# Fitting a helical minibinder to a signal peptide-containing protein

The target in this run was a signal peptide-containing protein, possibly just one domain of it, and the starting design was a helical minibinder of 93 residues.

Target sequence: MKFKLFFLSFLAFGCYADENVIDPEICNVMKKVSYTVMEARQQKVPSEDLQQIANSLEDPKAKQLYQDLINSAYSTKVFKTSFFKRKAIEDFQTAWYQECLSRKEK

Starting design: DNEDEYRRLRREFRRAARIAKRIQKRMTEFEQFLASFLLIYVIAQIKIAEKALRRQRERESESEEREARIDLIILREALREFEEFLERIERRQ

Modelled complex:
Amino acid sequence: MKFKLFFLSFLAFGCYADENVIDPEICNVMKKVSYTVMEARQQKVPSEDLQQIANSLEDPKAKQLYQDLINSAYSTKVFKTSFFKRKAIEDFQTAWYQECLSRKEK
Amino acid sequence: DNEDEYRRLRREFRRAARIAKRIQKRMTEFEQFLASFLLIYVIAQIKIAEKALRRQRERESESEEREARIDLIILREALREFEEFLERIERRQ
Repeated sequence: MKFKLFFLSFLAFGCYADENVIDPEICNVMKKVSYTVMEARQQKVPSEDLQQIANSLEDPKAKQLYQDLINSAYSTKVFKTSFFKRKAIEDFQTAWYQECLSRKEK
Repeated sequence: DNEDEYRRLRREFRRAARIAKRIQKRMTEFEQFLASFLLIYVIAQIKIAEKALRRQRERESESEEREARIDLIILREALREFEEFLERIERRQ
């Protein structure tokens, strides 16, 4: 199982948040992750497949953040047309990216 | 064909994951955080590609073949990004 190779020493986010500076690379990765999670939803990938990764995270803030991302994406309906699927994916990505960029103390 | 490319990408992912595990202790806490999210990114793309390949097998249509191929291209790009991250850490040592 691929998840057994996943390393989970996940304390760094809390330390960097305390400095009041969000590294742009984190927001760029969050942009890609949010795009991919909504894409998985729109293609009807079961949420359980993504939740396995979330459940393996040791850092409670990172775990909560990723779980919120999955739950938000899977609360969105699956659209019928490619156009509306792309729009849902892009809107979701934009919302999470902008939220990441706007954080000053978290 | 798409099945062969998928199997090749899964082998490359297993190799990259072994490297990541081997060098984990050389990573800063920040790098471990990034590695975790890059790993999530790759695994989610693997699941999307698996779904697309199942559709291709079930429907045997030209459009499903194209969609699966696109998903494999995206998976390849995600895996390369993870691999390049690991290479940066290896070169530092």

Every structure and binding effect here came from computation, so each is a plausible guess rather than a measurement.

The binder laid its second helix across a mostly helical face of the target. At one end, binder F30, F33, L34, F37 and L38 covered a patch that included target I26, V29, M30, A62 and L65. Farther along, binder I40 and I43 met target I53, while Y41, A44, Q45 and I48 lay against the target helix running from K32 to A40. Binder K47 reached target D49, and K51 reached the loop at target K44 and V45. From the third helix, binder E81 and R88 formed salt bridges with target K32 and E25, respectively.

Each variant was made from the working design, the best one up to that point, and compared with it.

## 1. Q32→Y

Q32→Y, in the binder's second helix, weakened predicted binding. The glutamine had made no steady contact with the target, and with the larger, aromatic tyrosine the model could not settle on a placement for the binder. No lost contact explained this, and the starting design stayed.

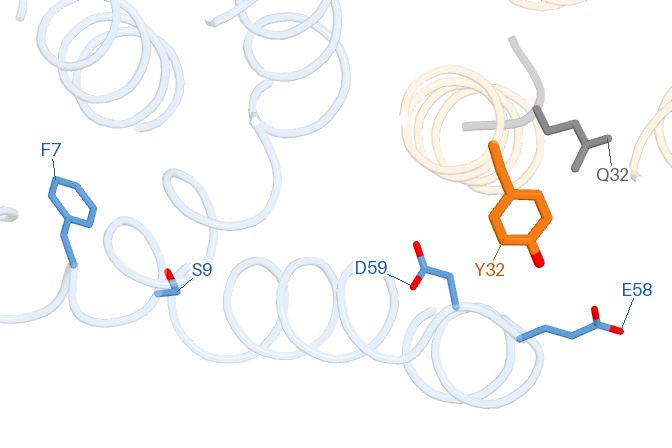
Q32→Y with target F7, S9, E58 and D59, showing the old side chain in gray, the new one in orange and target residues in blue. Throughout, dashed lines are the polar contacts of just the one model drawn; only those that persist from model to model count as bonds in the text.

## 2. A35→V/L39→N

With A35→V/L39→N, predicted affinity was lower. Neither position held a steady target contact before or after. Elsewhere, binder F37 picked up target V29, and binder K51 lost its hydrogen bond to the backbone of target K44. Valine and asparagine both favor helices less than the residues they replaced, so the pair may have unsettled the binding helix. It was dropped.

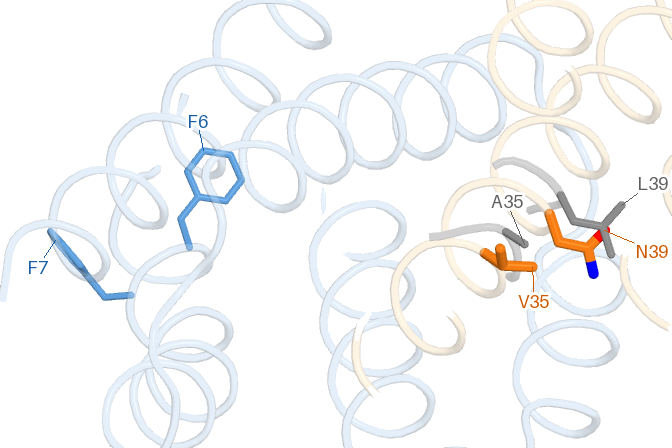
A35→V/L39→N, with target F6 and F7.

## 3. E29→M

E29→M made the design less likely to bind, by the model. The glutamate, near the start of the second helix, had no regular partner on the target, yet exchanging it for a nonpolar methionine left the binder's position uncertain. The contacts offered no reason, and E29 stayed.

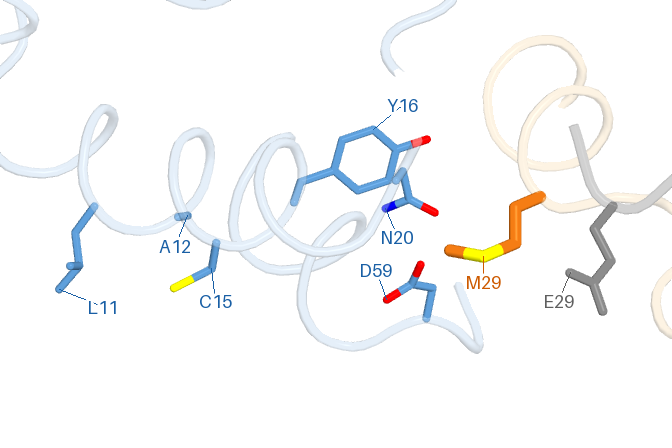
E29→M, with target L11, A12, C15, Y16, N20 and D59.

## 4. I43→V

Predicted binding was about the same after I43→V. Valine, one carbon shorter but still branched next to the backbone, rested on target I53 as isoleucine had. At the far end of the helix, binder F30 let go of target Y16 and binder L34 of target E25, at no evident cost. The mutation was not kept.

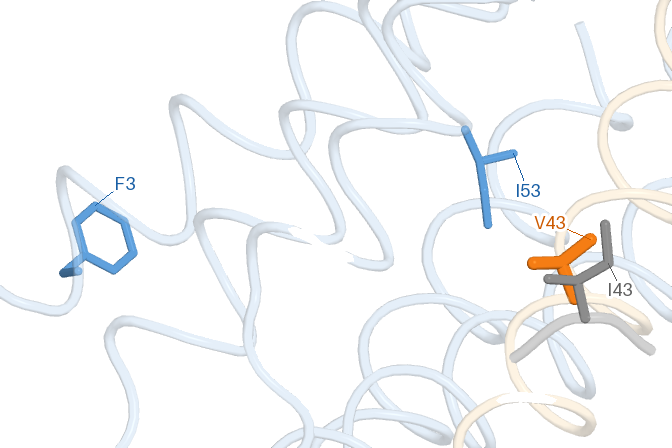
I43→V, with target F3 and I53.

## 5. Q24→K/E29→D

Q24→K/E29→D left predicted affinity essentially unchanged. The lysine gave the binder's first helix a salt bridge to target E58, where glutamine had had no steady contact. The aspartate only grazed target Y16, and binder F30 lost touch with that tyrosine. Salt bridges at an interface's edge compete with water, which may be why this one brought no net gain. Neither mutation was carried forward.

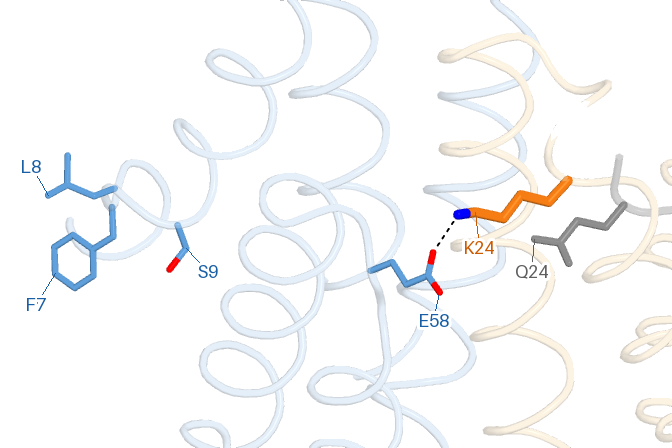
Q24→K, with target F7, L8, S9 and E58.

## 6. E81→H

After E81→H, predicted binding was much weaker. The glutamate, on the binder's third helix, had lain against target K32 and paired with its positive charge. With histidine, which is usually uncharged, the model found no reliable arrangement of the complex. Losing the charge pairing was a likely cause, and E81 was retained.

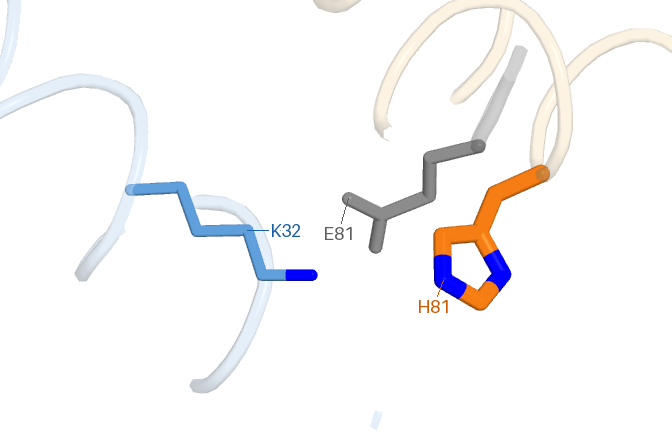
E81→H with target K32, the variant overlaid on the earlier design's pose.

## 7. R14→F

R14→F left the design about as likely to bind, by the model. Neither arginine nor phenylalanine engaged the target steadily from this spot in the first helix, so the new ring added nothing to the interface. Binder I40 lost its contact with target I53, and the working design remained as it was.

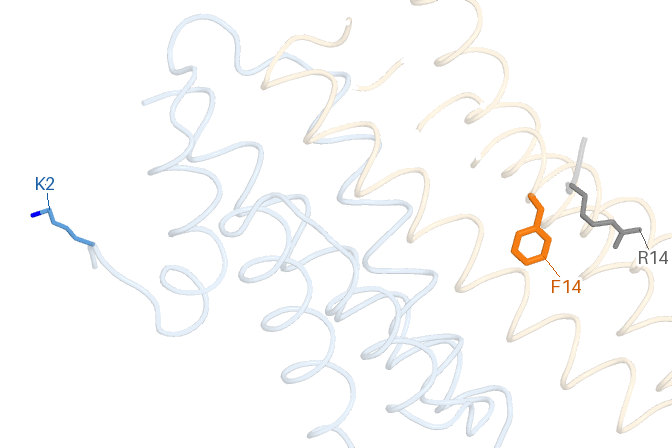
R14→F, with target K2.

## 8. I43→A

I43→A made predicted binding much stronger. Alanine still touched target I53, despite being far smaller than isoleucine. Around it, binder I48 gained target T36, I40 lost target I53, and Q45 lost its hydrogen bond to target T36. Binder E50 also came close to the like-charged target D49.

That mixed set of changes did not clearly account for the gain. Alanine favors helices and lacks the branch next to the backbone that isoleucine and valine share, so it may have let the helix sit more comfortably. This variant became the working design.

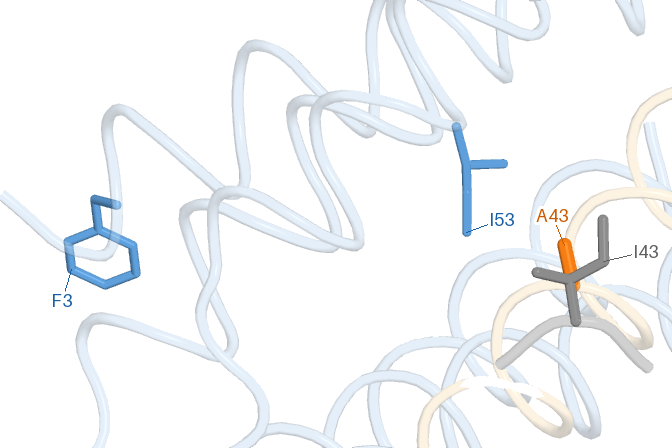
I43→A, with target F3 and I53.

## 9. K47→W/K51→Q

Predicted affinity was far lower with K47→W/K51→Q. Binder K47 had lain against target D49, and K51 against target K44 and V45. With both replaced, the model could no longer place the binder with confidence. A bulky tryptophan may be a poor substitute for a flexible, positive side chain beside an aspartate, but the two mutations were not tested separately. Both lysines stayed.

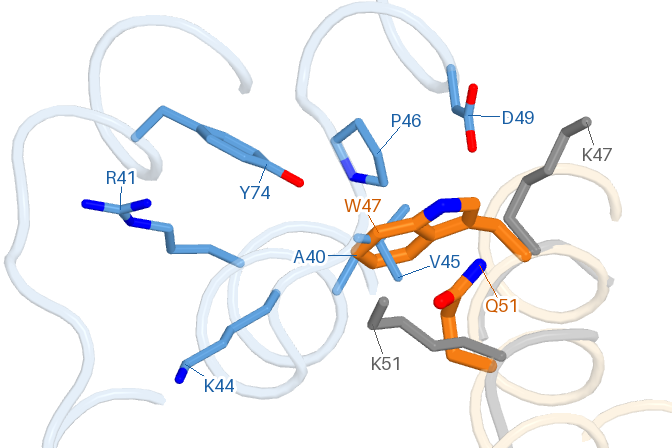
K47→W/K51→Q with target A40, R41, K44, V45, P46, D49 and Y74, the variant overlaid on the earlier design's pose.

## 10. A44→V

With A44→V, the design was much more likely to bind, by the model. Alanine, in the middle of the binding helix, had only brushed target T36, L50, I53 and Y66. Valine's two extra methyl groups brought it snugly against T36, L50 and Y66. It appeared to fill a largely hydrophobic hollow that alanine had left partly empty, and it joined A43 in the working design.

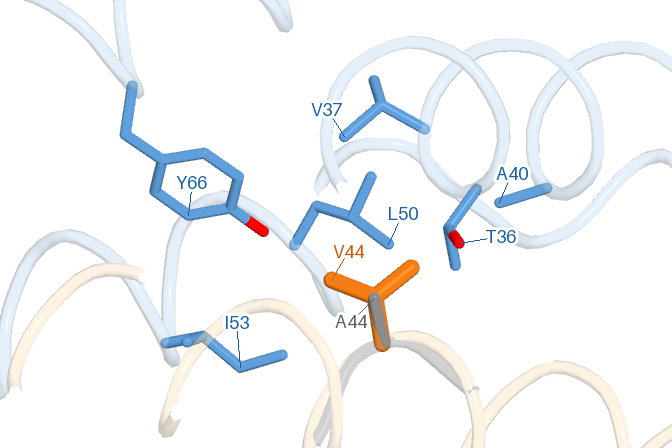
A44→V, with target T36, V37, A40, L50, I53 and Y66.

## 11. I40→V

I40→V had no appreciable effect on predicted affinity. Both side chains sat against target L57 and Y66, suggesting that the shorter valine already covered the useful part of this nonpolar surface. The working design kept I40.

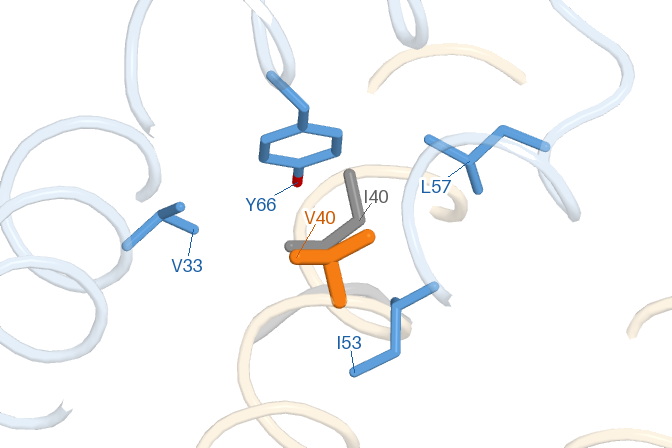
I40→V, with target V33, I53, L57 and Y66.

## 12. L38→M/K51→R

Predicted binding was weaker for L38→M/K51→R. Leucine had fitted against target V29, which methionine hardly reached. Arginine kept the lysine's contacts with target K44 and V45 and hydrogen-bonded to the backbone of both Q43 and K44.

Elsewhere, binder F37 gained target V29 and Q45 regained its bond to target T36, but E81 no longer lay against target K32 and R88 lost its salt bridge to target E25. The looser fit at position 38 or those third-helix losses may have outweighed the new bonds. The pair was discarded.

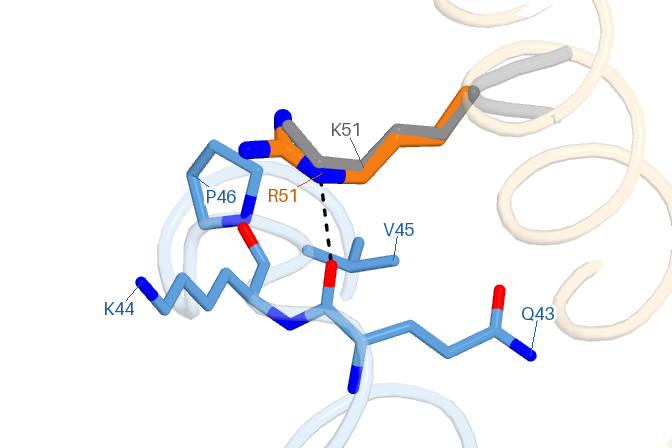
K51→R, with target Q43, K44, V45 and P46.

## 13. E29→M/F33→Q

E29→M/F33→Q produced no real change in predicted binding. Methionine made no steady contact, but it removed a negative charge that had been sitting near target E19. Binder F33 had touched target Y16, I26, K61, A62 and L65, of which glutamine kept only I26. Binder V44 gained target V37, while F37 lost target V33.

Relief of charge repulsion may have offset the lost packing, although E29→M alone had lowered predicted affinity in the starting design. Neither mutation was adopted.

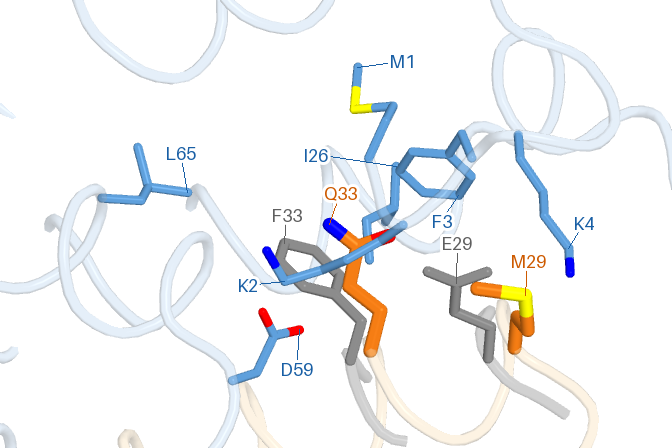
E29→M/F33→Q, with target M1, K2, F3, K4, I26, D59 and L65.

## 14. F30→K/S36→T

Predicted affinity was higher with F30→K/S36→T. Binder F30 had rested on target N20, D23 and I26, a largely polar setting for a phenylalanine. Lysine lay along target D23, E25 and I26 and formed salt bridges with both acids. Threonine, like the serine before it, only skimmed target L57 and A62.

Binder V44 gained target V37 and Q45 bonded to target T36, while F33 lost target A62 and R88 lost its bridge to target E25. The lysine's match to the acidic patch was the more obvious explanation, though its effect was not isolated. Both mutations entered the working design.

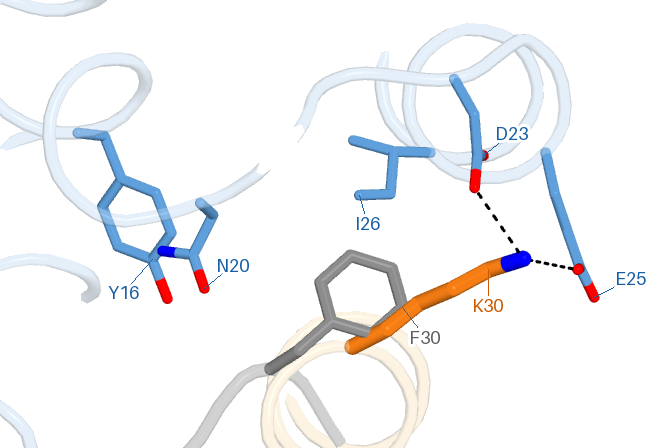
F30→K, with target Y16, N20, D23, E25 and I26.

## 15. A43→R

The model rated A43→R about as likely to bind as the working design. Arginine kept the contact with target I53 and added a hydrogen bond to target S56. Binder V44 lost target V37, and E50 moved away from target D49.

Since so long a side chain was tolerated, small size alone could not explain alanine's earlier advantage. Both residues suit helices and are unbranched next to the backbone, which may have mattered more. A43 stayed.

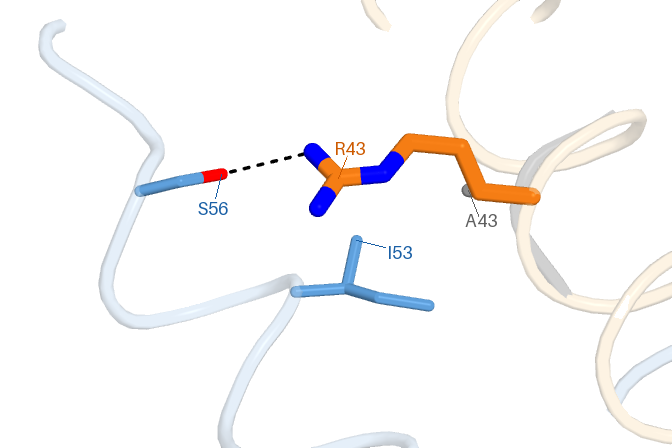
A43→R, with target I53 and S56.

## 16. F33→Y

Predicted binding held roughly level with F33→Y. Phenylalanine had contacted target Y16, I26, M30 and L65, whereas tyrosine, with its added hydroxyl, contacted I26 and A62. Binder F37 also lost target Y66. As with glutamine here, the I26 contact survived, and the others seemed dispensable. The mutation was not kept.

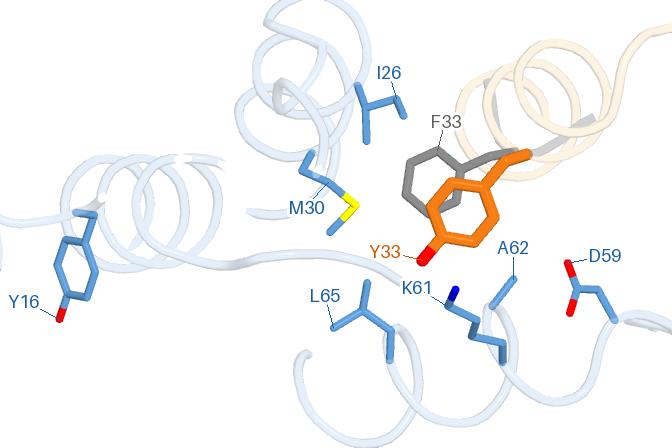
F33→Y, with target Y16, I26, M30, D59, K61, A62 and L65.

## 17. F37→M

F37→M gave similar predicted affinity. The ring had nestled among target M30, V33, A62, L65 and Y66, and methionine held on to M30, V33 and L65. Binder F33 and T36 took up the contact with target A62, while V44 lost target V37. A flexible hydrophobic side chain, helped by its neighbors, apparently served about as well as an aromatic one. F37 remained.

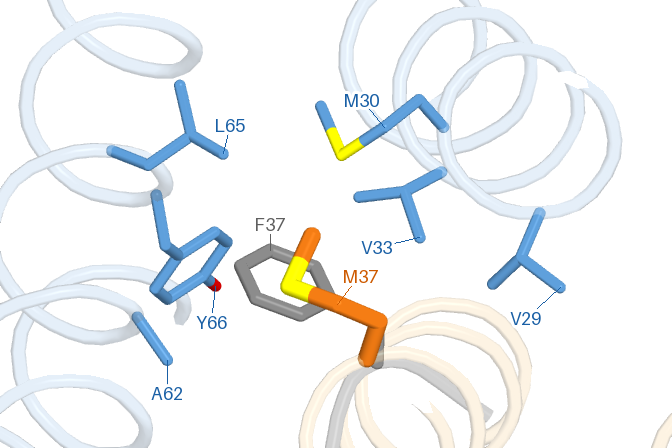
F37→M, with target V29, M30, V33, A62, L65 and Y66.

## 18. K51→V

K51→V made little difference to predicted binding. Lysine had touched target K44 and V45, and the shorter valine reached only V45. Meanwhile, binder R55 formed a hydrogen bond to the backbone of target Q43. A positive charge thus seemed unnecessary at position 51, hinting that tryptophan at 47 had been the bigger problem in variant 9. The working design kept K51.

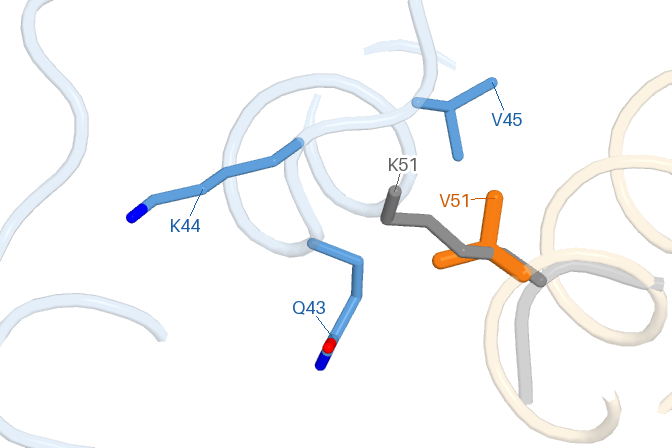
K51→V, with target Q43, K44 and V45.

## 19. K30→R

With K30→R, predicted affinity was much the same. Arginine preserved the salt bridges to target D23 and E25 but gave up lysine's close packing along those residues and I26. Binder R88 recovered its bridge to target E25. The shared positive charge appeared to matter more than the side chain's shape, and K30 stayed.

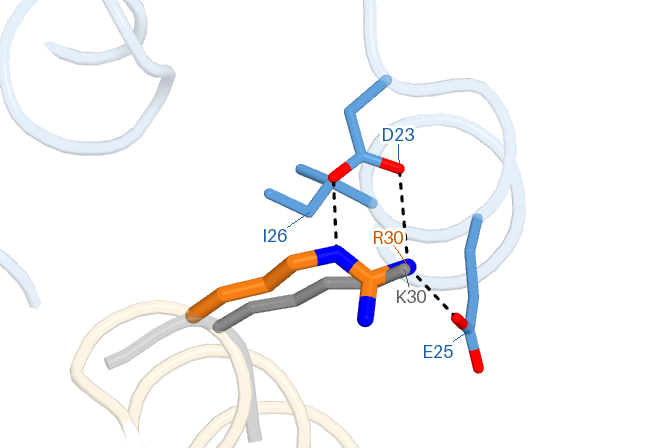
K30→R, with target D23, E25 and I26.

## The resulting design

The best design overall was variant 14, carrying F30→K/S36→T/I43→A/A44→V, all in the second helix. Its predicted binding was much stronger than the starting design's, and the model was confident about its interface.

Final design: DNEDEYRRLRREFRRAARIAKRIQKRMTEKEQFLATFLLIYVAVQIKIAEKALRRQRERESESEEREARIDLIILREALREFEEFLERIERRQ

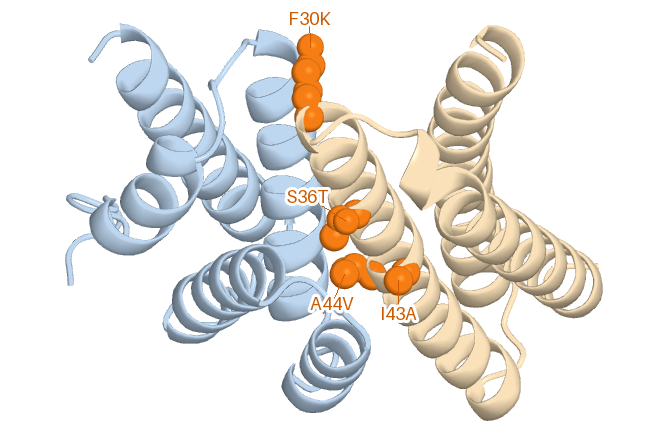
The whole final complex, with the target in pale blue, the binder in pale orange and the side chains that differ from the start as orange spheres.

## What this target wants from a binder

The predictions favor a helix with a well-fitted hydrophobic face. Binder position 44 did much better with valine than alanine against target T36, L50 and Y66. Position 37 accepted phenylalanine or methionine against target M30, V33 and L65, and position 40 accepted isoleucine or valine against target L57 and Y66. Position 33, beside target I26, was more forgiving. L34 and L38 covered target V29, while Y41, Q45 and I48 lined the target helix from K32 to A40, though none of these five was varied alone. At position 43, next to target I53, the model favored alanine or arginine over isoleucine or valine.

Around that face, the predictions favor complementary charges: lysine or arginine at binder position 30 for target D23 and E25, glutamate at 81 for target K32, and probably lysine at 47 beside target D49. Position 51 did not appear to need its charge.

By the model, the things to avoid are removing the acid at 81, replacing both lysines at 47 and 51 with tryptophan and glutamine, and pairing methionine at 38 with arginine at 51. Positions without target contacts also call for care, since Q32→Y, E29→M alone and A35→V/L39→N each weakened predicted binding. Extra polar contacts at the rim, to target E58 or S56, brought no predicted gain.